An aspartate projecting from a helix, with small and hydrophobic residues around it, marked the site addressed by this series of nanobody (VHH) designs against a chloramphenicol resistance protein. All structures and effects on binding described here were computed, and none was measured in a laboratory.

Target sequence, possibly a single domain of the protein: MTVSESVIRWLKGFDASRLKTVNTDMLTADVKSYALIKEPVQNVQSFLSGRKIITDHFTLMARLSSKTDSTRIGNSGFGEALADWIGVQNAAGNYPAVEDAKVQEISVTTPFYLGKSEENDSLYQMTVAIKYMKEN

Starting nanobody: QVQLVESGGGLVQAGGSLRLSCAASGFTSGTPTIAWFRRAPGKEREFVAAISLYKGITFYTDSVKGRFTISRDHAKNTVSLQMNSLRPEDTAVYYCATYSRSRKKLYWGQGTRVTVSA

A model of the two together, with the target as the first chain:
């Protein structure tokens, strides 16, 4: 199971019904569709023991209805609640289960924001970093 | 300063119910997320439930889903944890906490003891 798949499974703890389908690396055209896109940059700190501390970066993208001011306000509330949920889980030490690794931190690096506006829907995004340790 | 005061703990038989309350004050800005954690004897503190006060979005740890309900009282500015179908493994000190986005940190109450007898 990839780090992406582990993060998606973990995110469903926030709101499984709303996040029932989260695609990897691709967002569909459907309203209320979600994708977790792995960013190409990975930070690696290597130790003489063979231990590594790795930071992966992800963008959570959402295509949400944006026809009305009420709808746009609701989308902002979703983003704030999700960011808070991630923060609460991180502070509690509740992390995605990453195969053969010990997760040390997961955090929101860019809060949920409107990235691109279209006629009836809009693309929102949030960036998340996960830091984990692998033994050799 | 943020202040959190828990109440409603006590002794209850298995299968019973208990309602905890968290009175929260002193928020400087924003709409906080309020969470319940618990610490069982000899164990680490674990997450139980949380509610975002902005939209009332709730989330629960798996072991309490369907049995516990977190809610807020808008009039009293309190958050409650209704605990139904209690089990001996629910015995713990229950803590109310609030999350600060700016400080990336939890602020804790003093705790309230819940004991579930067989």
């Amino acid at each position: 199971m990839t780090v992406s798949e582990s993060v998606i499974r973990w995110l469903k703890g926030f709101d499984a019904s709303r996040l029932k389908t989260v695609n990897t690396d691709m967002l569909t055209a459907d309203v209320k569709s979600y994708a977790l896109i792995k960013e190409p940059v990975q930070n690696v700190q290597s130790f003489l023991s063979g231990r590594k501390i790795i930071t992966d970066h992800f963008t959570l993208m959402a295509r949400l209805s944006s026809k009305t001011d009420s709808t746009r306000i609701g989308n902002s509330g979703f983003g704030e609640a999700l960011a808070d949920w991630i923060g609460v889980q991180n502070a509690a030490g509740n992390y995605p289960a990453v195969e053969d690794a010990k997760v040390q931190e997961i955090s929101v690096t860019t809060p949920f924001y409107l990235g691109k506006s279209e006629e009836n829907d809009s693309l929102y995004q949030m960036t998340v970093a996960i830091k984990y340790m692998k033994e050799n | 300063q943020v202040q959190l005061v828990e109440s409603g703990g006590g002794l209850v038989q298995a299968g019973g119910s208990l309602r905890l309350s968290c009175a929260a004050s002193g928020f400087t800005s924003g709409t906080p997320t309020i969470a319940w954690f618990r610490r069982a004897p000899g164990k680490e503190r674990e997450f139980v439930a949380a509610i975002s006060l902005y939209k009332g979005i709730t989330f629960y740890t798996d072991s309490v889903k369907g049995r516990f309900t977190i809610s807020r009282d808008h009039a009293k500015n309190t958050v409650s944890l209704q605990m139904n179908s209690l089990r001996p493994e629910d015995t713990a000190v229950y803590y109310c906490a609030t999350y600060s986005r700016s400080r990336k940190k939890l602020y804790w109450g003093q705790g309230t003891r819940v004991t579930v007898s067989a």

Residues were numbered sequentially along each chain, without an antibody numbering scheme. The target's aspartate, Asp84, initially formed a hydrogen bond with binder Thr33 and a salt bridge with binder Arg101. On one side, CDR2 covered target Phe14, Gly77, Ala81 and Trp85. On the other, CDR3 and framework residues Phe37 and Phe47 covered target Gly87, Val88, Ala91 and Ala92. Each round was built on and compared with the current lead, the best design up to that point.

Round 1 combined Gly30Asn in CDR1 with Lys55Ala in CDR2, and predicted binding was essentially unchanged. Neither residue at position 30 made a lasting contact, and alanine gave up only the lysine's glancing approach to target Ile73 and Gly77. The starting design remained the current lead.

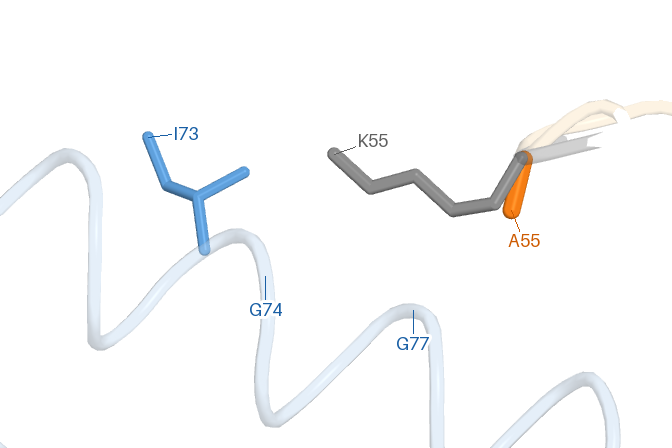
Lys55Ala is shown with the old side chain in gray, the new one in orange, and target Ile73, Gly74 and Gly77 in blue. Each close-up shows one of several predicted models, with close polar atoms joined by dashes; the text counts only contacts that most of the models share.

In round 2, Thr33His in CDR1 and Ile57Ser in CDR2 made predicted binding much weaker. Thr33 had hydrogen-bonded to target Asp84, and Ile57 had rested on target Phe14 and Ala81. The variant could not be placed reliably. A disrupted hydrogen bond and lost hydrophobic surface were both plausible causes.

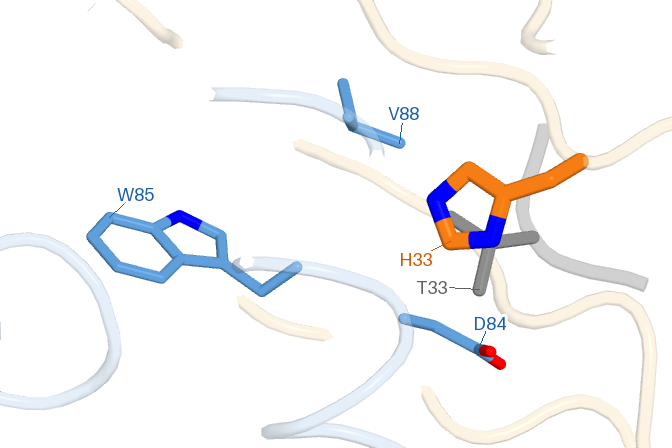
Thr33His is shown with target Asp84, Trp85 and Val88.

Round 3 paired Ile57Phe with Tyr99Arg in CDR3 and was computed to be unfavorable. Tyr99 had lain along target Asp84, Gly87 and Val88, but no dependable binding geometry emerged for the variant. Arginine may have suited this partly nonpolar stretch poorly, or phenylalanine may have crowded target Phe14 and Ala81.

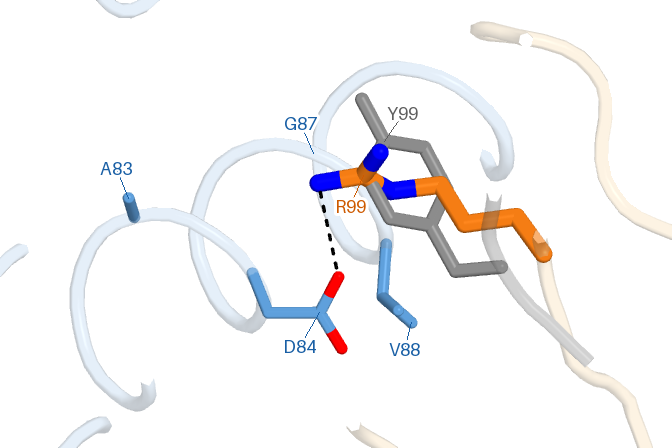
Tyr99Arg is shown with target Ala83, Asp84, Gly87 and Val88.

With Lys55Val and the CDR3 replacement Leu106Tyr, the round 4 design was expected to be a much weaker binder. Lys55 had only grazed the target, whereas Leu106 had sat against target Ala91. A larger ring might not have fitted there, although the uncertain placement of the variant left the cause open.

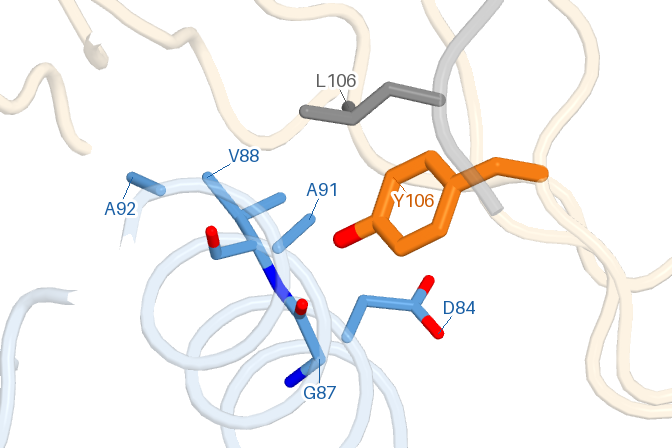
Leu106Tyr is shown with target Asp84, Gly87, Val88, Ala91 and Ala92.

Round 5 introduced Tyr54Ala in CDR2 and Tyr99Phe, leaving predicted binding about level. Alanine lost the tyrosine's contact with target Gly77. Phe99 stayed on target Gly87 and Val88 and exchanged Asp84 for Ala91. Neither the ring at 54 nor the hydroxyl at 99 appeared essential, but the pair was not retained.

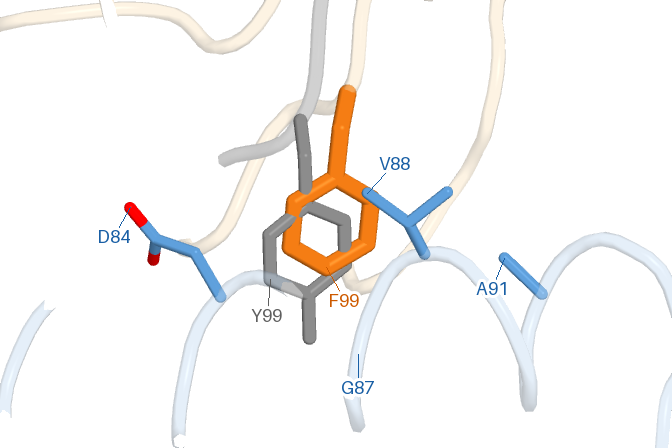
Tyr99Phe is shown with target Asp84, Gly87, Val88 and Ala91.

In round 6, Ala35Phe in CDR1 accompanied Tyr99Arg, and predicted binding was weaker. Ala35 had just reached target Val88, so there may have been little room for a ring. As in round 3, the complex could not be modelled with confidence, which cast suspicion on the shared arginine without isolating it.

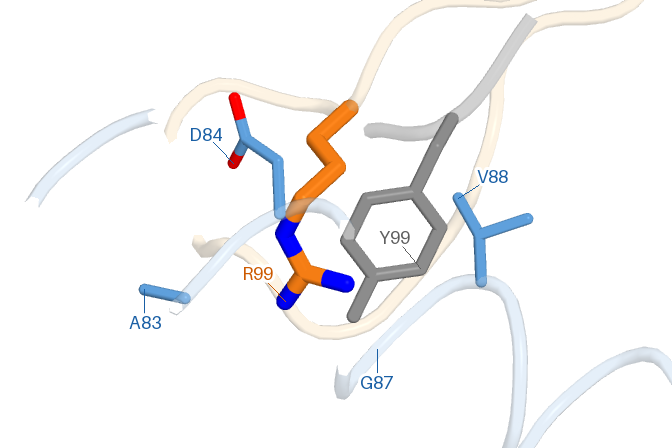
Tyr99Arg is shown beside target Ala83, Asp84, Gly87 and Val88.

Round 7 tested Ser52His alone in CDR2, and it was computed to be neutral. Serine had contacted target Ala81, while histidine only brushed Glu80 and Asp84. Binder Lys65 gained a salt bridge to target Asp15, and binder Thr33 lost its packing against Asp84. These shifts may have cancelled, and the current lead stood.

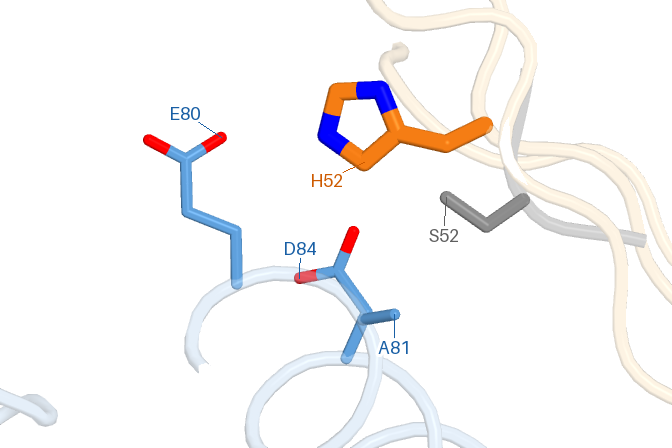
Ser52His is shown with target Glu80, Ala81 and Asp84.

Round 8 made two CDR2 replacements, Tyr54Asn and Phe59Ile, and the modelled interface improved. Isoleucine met target Phe14 and Trp85 as phenylalanine had, consistent with an aliphatic side chain sufficing at this aromatic patch. Position 54 lost its contact with target Gly77, and binder Thr33 no longer packed against Asp84, so the contacts did not explain the gain. Both replacements entered the current lead.

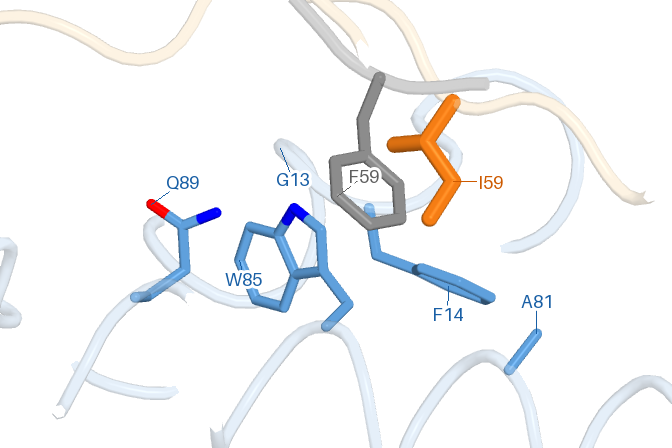
Phe59Ile is shown with target Gly13, Phe14, Ala81, Trp85 and Gln89.

In round 9, Ile57Gln and Tyr99Met gave similar predicted binding and were not kept. Ile57 had by now been contacting target Gly77 and Ala81, of which glutamine retained only Gly77. Methionine covered target Gly87, Val88 and Ala91 just as tyrosine did in the current lead, suggesting that a long nonpolar chain could stand in for the ring. Binder Arg101 lost its salt bridge to Asp84.

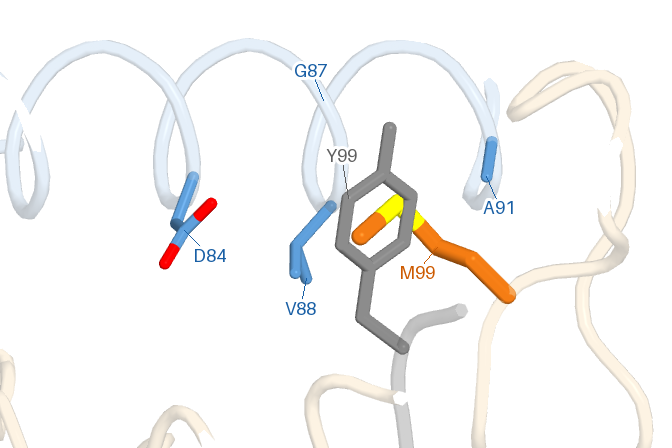
Tyr99Met is shown with target Asp84, Gly87, Val88 and Ala91.

Pro32Tyr, in CDR1, was computed to be neither favorable nor unfavorable in round 10. Proline had lightly touched target Asp84, and tyrosine found no consistent partner. Binder Thr33 lost its hydrogen bond to Asp84, hinting that this bond alone was not decisive. Proline was retained.

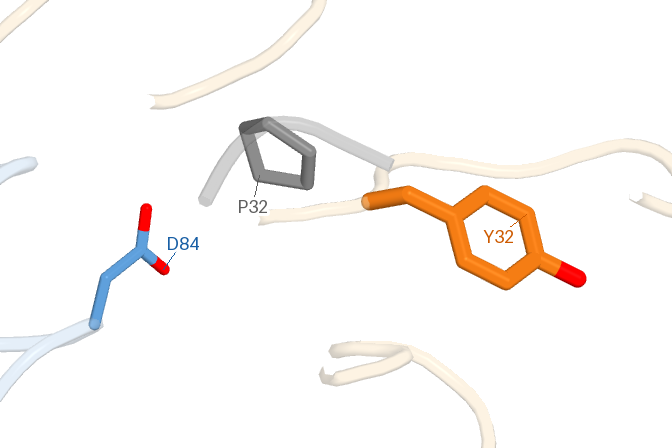
Pro32Tyr is shown with target Asp84.

Round 11 introduced Ile59Pro, and predicted binding became stronger. Proline preserved the contacts with target Phe14 and Trp85, while nearby binder Ile57 shifted from target Gly77 onto Phe14 and Phe78. Proline stacks well against aromatic rings and restricts the backbone, so it may have settled CDR2 more snugly on this hydrophobic patch. This variant became the current lead.

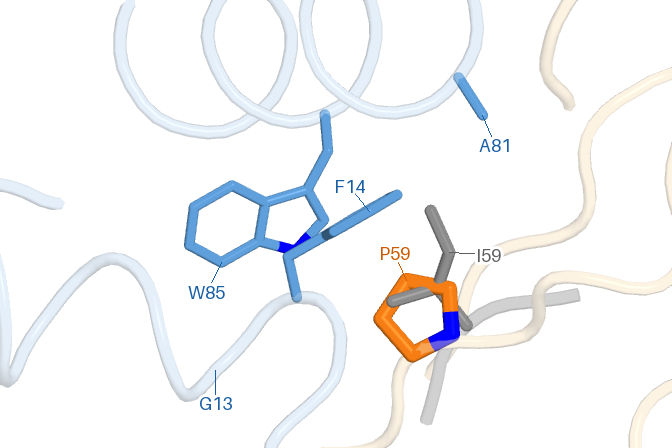
Ile59Pro is shown with target Gly13, Phe14, Ala81 and Trp85.

With Thr33Leu and Ile57Lys in round 12, the modelled interface deteriorated. Leucine contacted target Asp84 and Val88 but could not supply threonine's hydrogen bond. Lysine kept target Phe14 and Ala81 and formed a salt bridge with Asp15, yet lost Phe78. Binder Phe47 also left target Val88. The new charge pair apparently did not offset these losses.

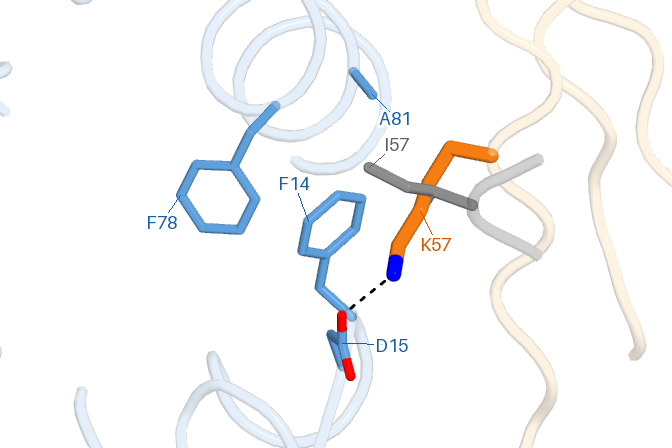
Ile57Lys is shown with target Phe14, Asp15, Phe78 and Ala81.

Round 13 altered CDR3 with Tyr99Asn and Lys105Met, and predicted binding was far weaker. Where tyrosine had covered target Gly87, Val88 and Ala91, the short, polar asparagine only skimmed the first two. The salt bridge from binder Arg101 to Asp84 also disappeared. Position 105 remained marginal to target Ala91, making lost coverage at 99 the likelier cause.

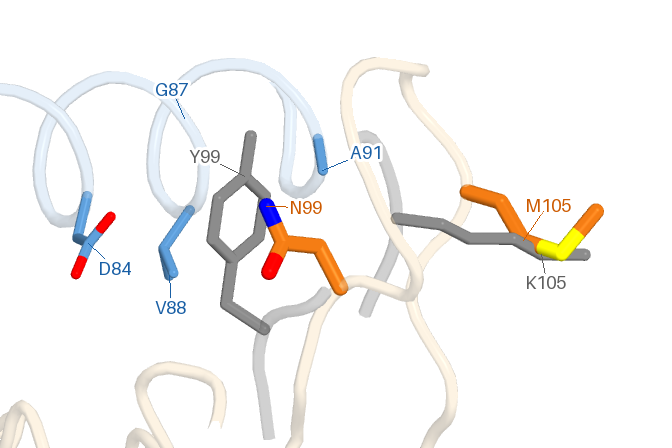
Tyr99Asn and Lys105Met are shown with target Asp84, Gly87, Val88 and Ala91.

Round 14 brought Ser52His and Lys55Ala together, and the design was expected to be a stronger binder. Serine had scarcely reached target Ala81 in the current lead, whereas histidine lay against Glu80, Ala81 and Asp84, an acidic stretch plausibly suited to its polar ring. Alanine kept the lysine's contact with target Gly77 but not Gly74. Both replacements had appeared in neutral rounds, so the benefit may have depended on their pairing or on the intervening CDR2 changes. Both were carried forward.

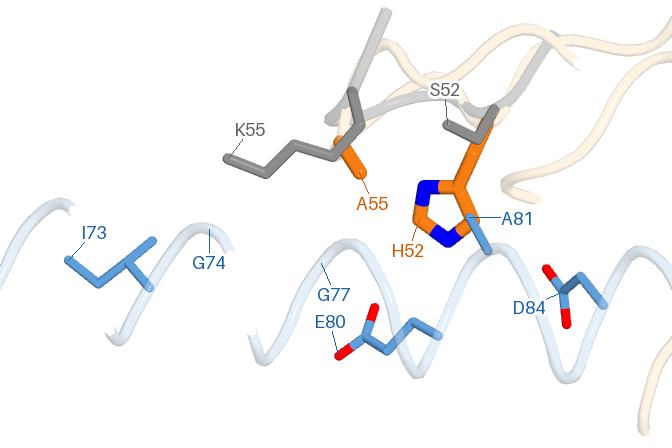
Ser52His and Lys55Ala are shown with target Ile73, Gly74, Gly77, Glu80, Ala81 and Asp84.

In round 15, Thr33Arg with Ile57Trp was computed to be unfavorable. Arginine traded threonine's hydrogen bond for a salt bridge to target Asp84, and tryptophan added target Gly77 to isoleucine's contacts. However, binder Phe47 and Leu106 both lost target Val88, and binder Tyr99 moved from Asp84 to Ala91. The bulkier pair may have displaced the nanobody along the helix.

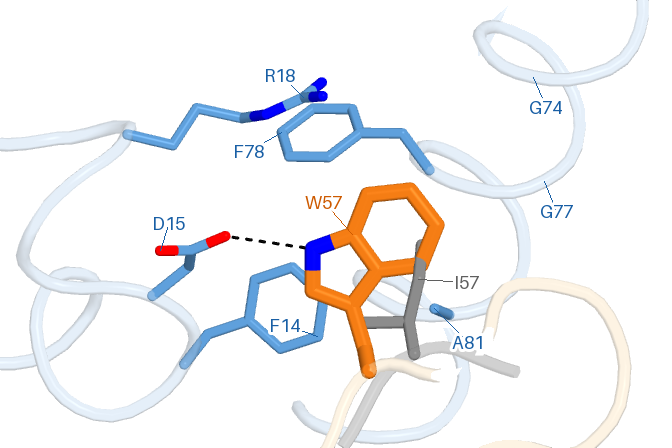
Ile57Trp is shown with target Phe14, Asp15, Arg18, Gly74, Gly77, Phe78 and Ala81.

Round 16 tested Arg101Gln in CDR3, with little effect on predicted binding. A hydrogen bond to target Asp84 took the place of the salt bridge, suggesting that a neutral polar partner served about as well as a charged one. Arginine stayed in the current lead.

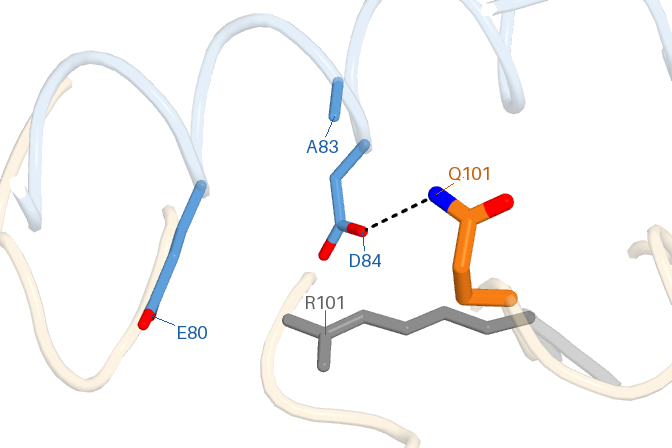
Arg101Gln is shown with target Glu80, Ala83 and Asp84.

After the single replacement Thr33Asn in round 17, the modelled interface deteriorated sharply. Asparagine still hydrogen-bonded to target Asp84 but no longer packed against it. Binder His52 lost target Glu80, and binder Tyr99 lost Asp84. Threonine's compact, branched shape therefore seemed to support the surrounding fit in a way that hydrogen bonding alone could not.

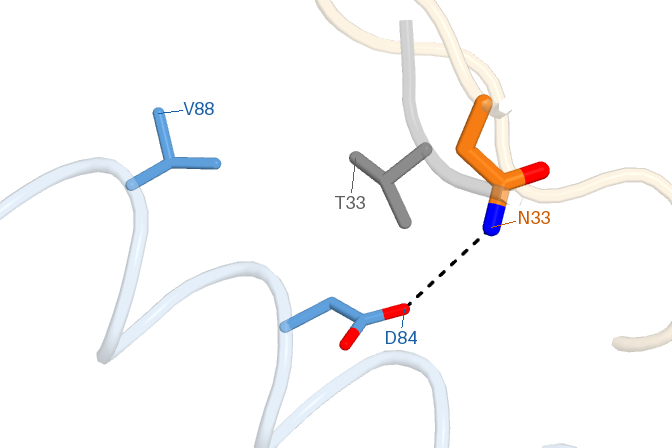
Thr33Asn is shown with target Asp84 and Val88.

The best design overall came from round 14. It differed from the start by Ser52His, Tyr54Asn, Lys55Ala and Phe59Pro, all in CDR2. Its interface was confidently modelled, and its predicted binding was much stronger than that of the starting nanobody.

Final sequence: QVQLVESGGGLVQAGGSLRLSCAASGFTSGTPTIAWFRRAPGKEREFVAAIHLNAGITPYTDSVKGRFTISRDHAKNTVSLQMNSLRPEDTAVYYCATYSRSRKKLYWGQGTRVTVSA

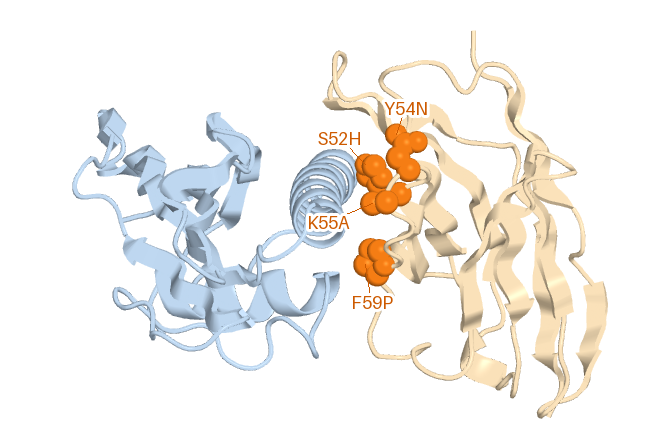
The whole final complex is shown with the target in pale blue, the binder in pale orange, and side chains that differ from the start as orange spheres.

Taken together, the predictions favored a close polar fit around target Asp84, flanked by hydrophobic packing. At the center, the binder was best served by threonine at 33, a hydrogen-bond donor such as arginine or glutamine at 101, and histidine at 52 in combination with alanine at 55. The target's aromatic patch of Phe14, Phe78 and Trp85 favored compact nonpolar residues, isoleucine at 57 and proline at 59, while position 54 needed no ring. The target helix from Gly87 to Ala92 favored a sizeable, largely nonpolar residue at 99 (tyrosine, with phenylalanine or methionine apparently tolerated), supported by binder Phe37, Phe47 and Leu106. The predictions argued against asparagine at 33 and, less directly because the replacements were paired, against bulkier residues at 33 or 106, arginine or asparagine at 99, and new salt bridges gained at the expense of packing on target Val88.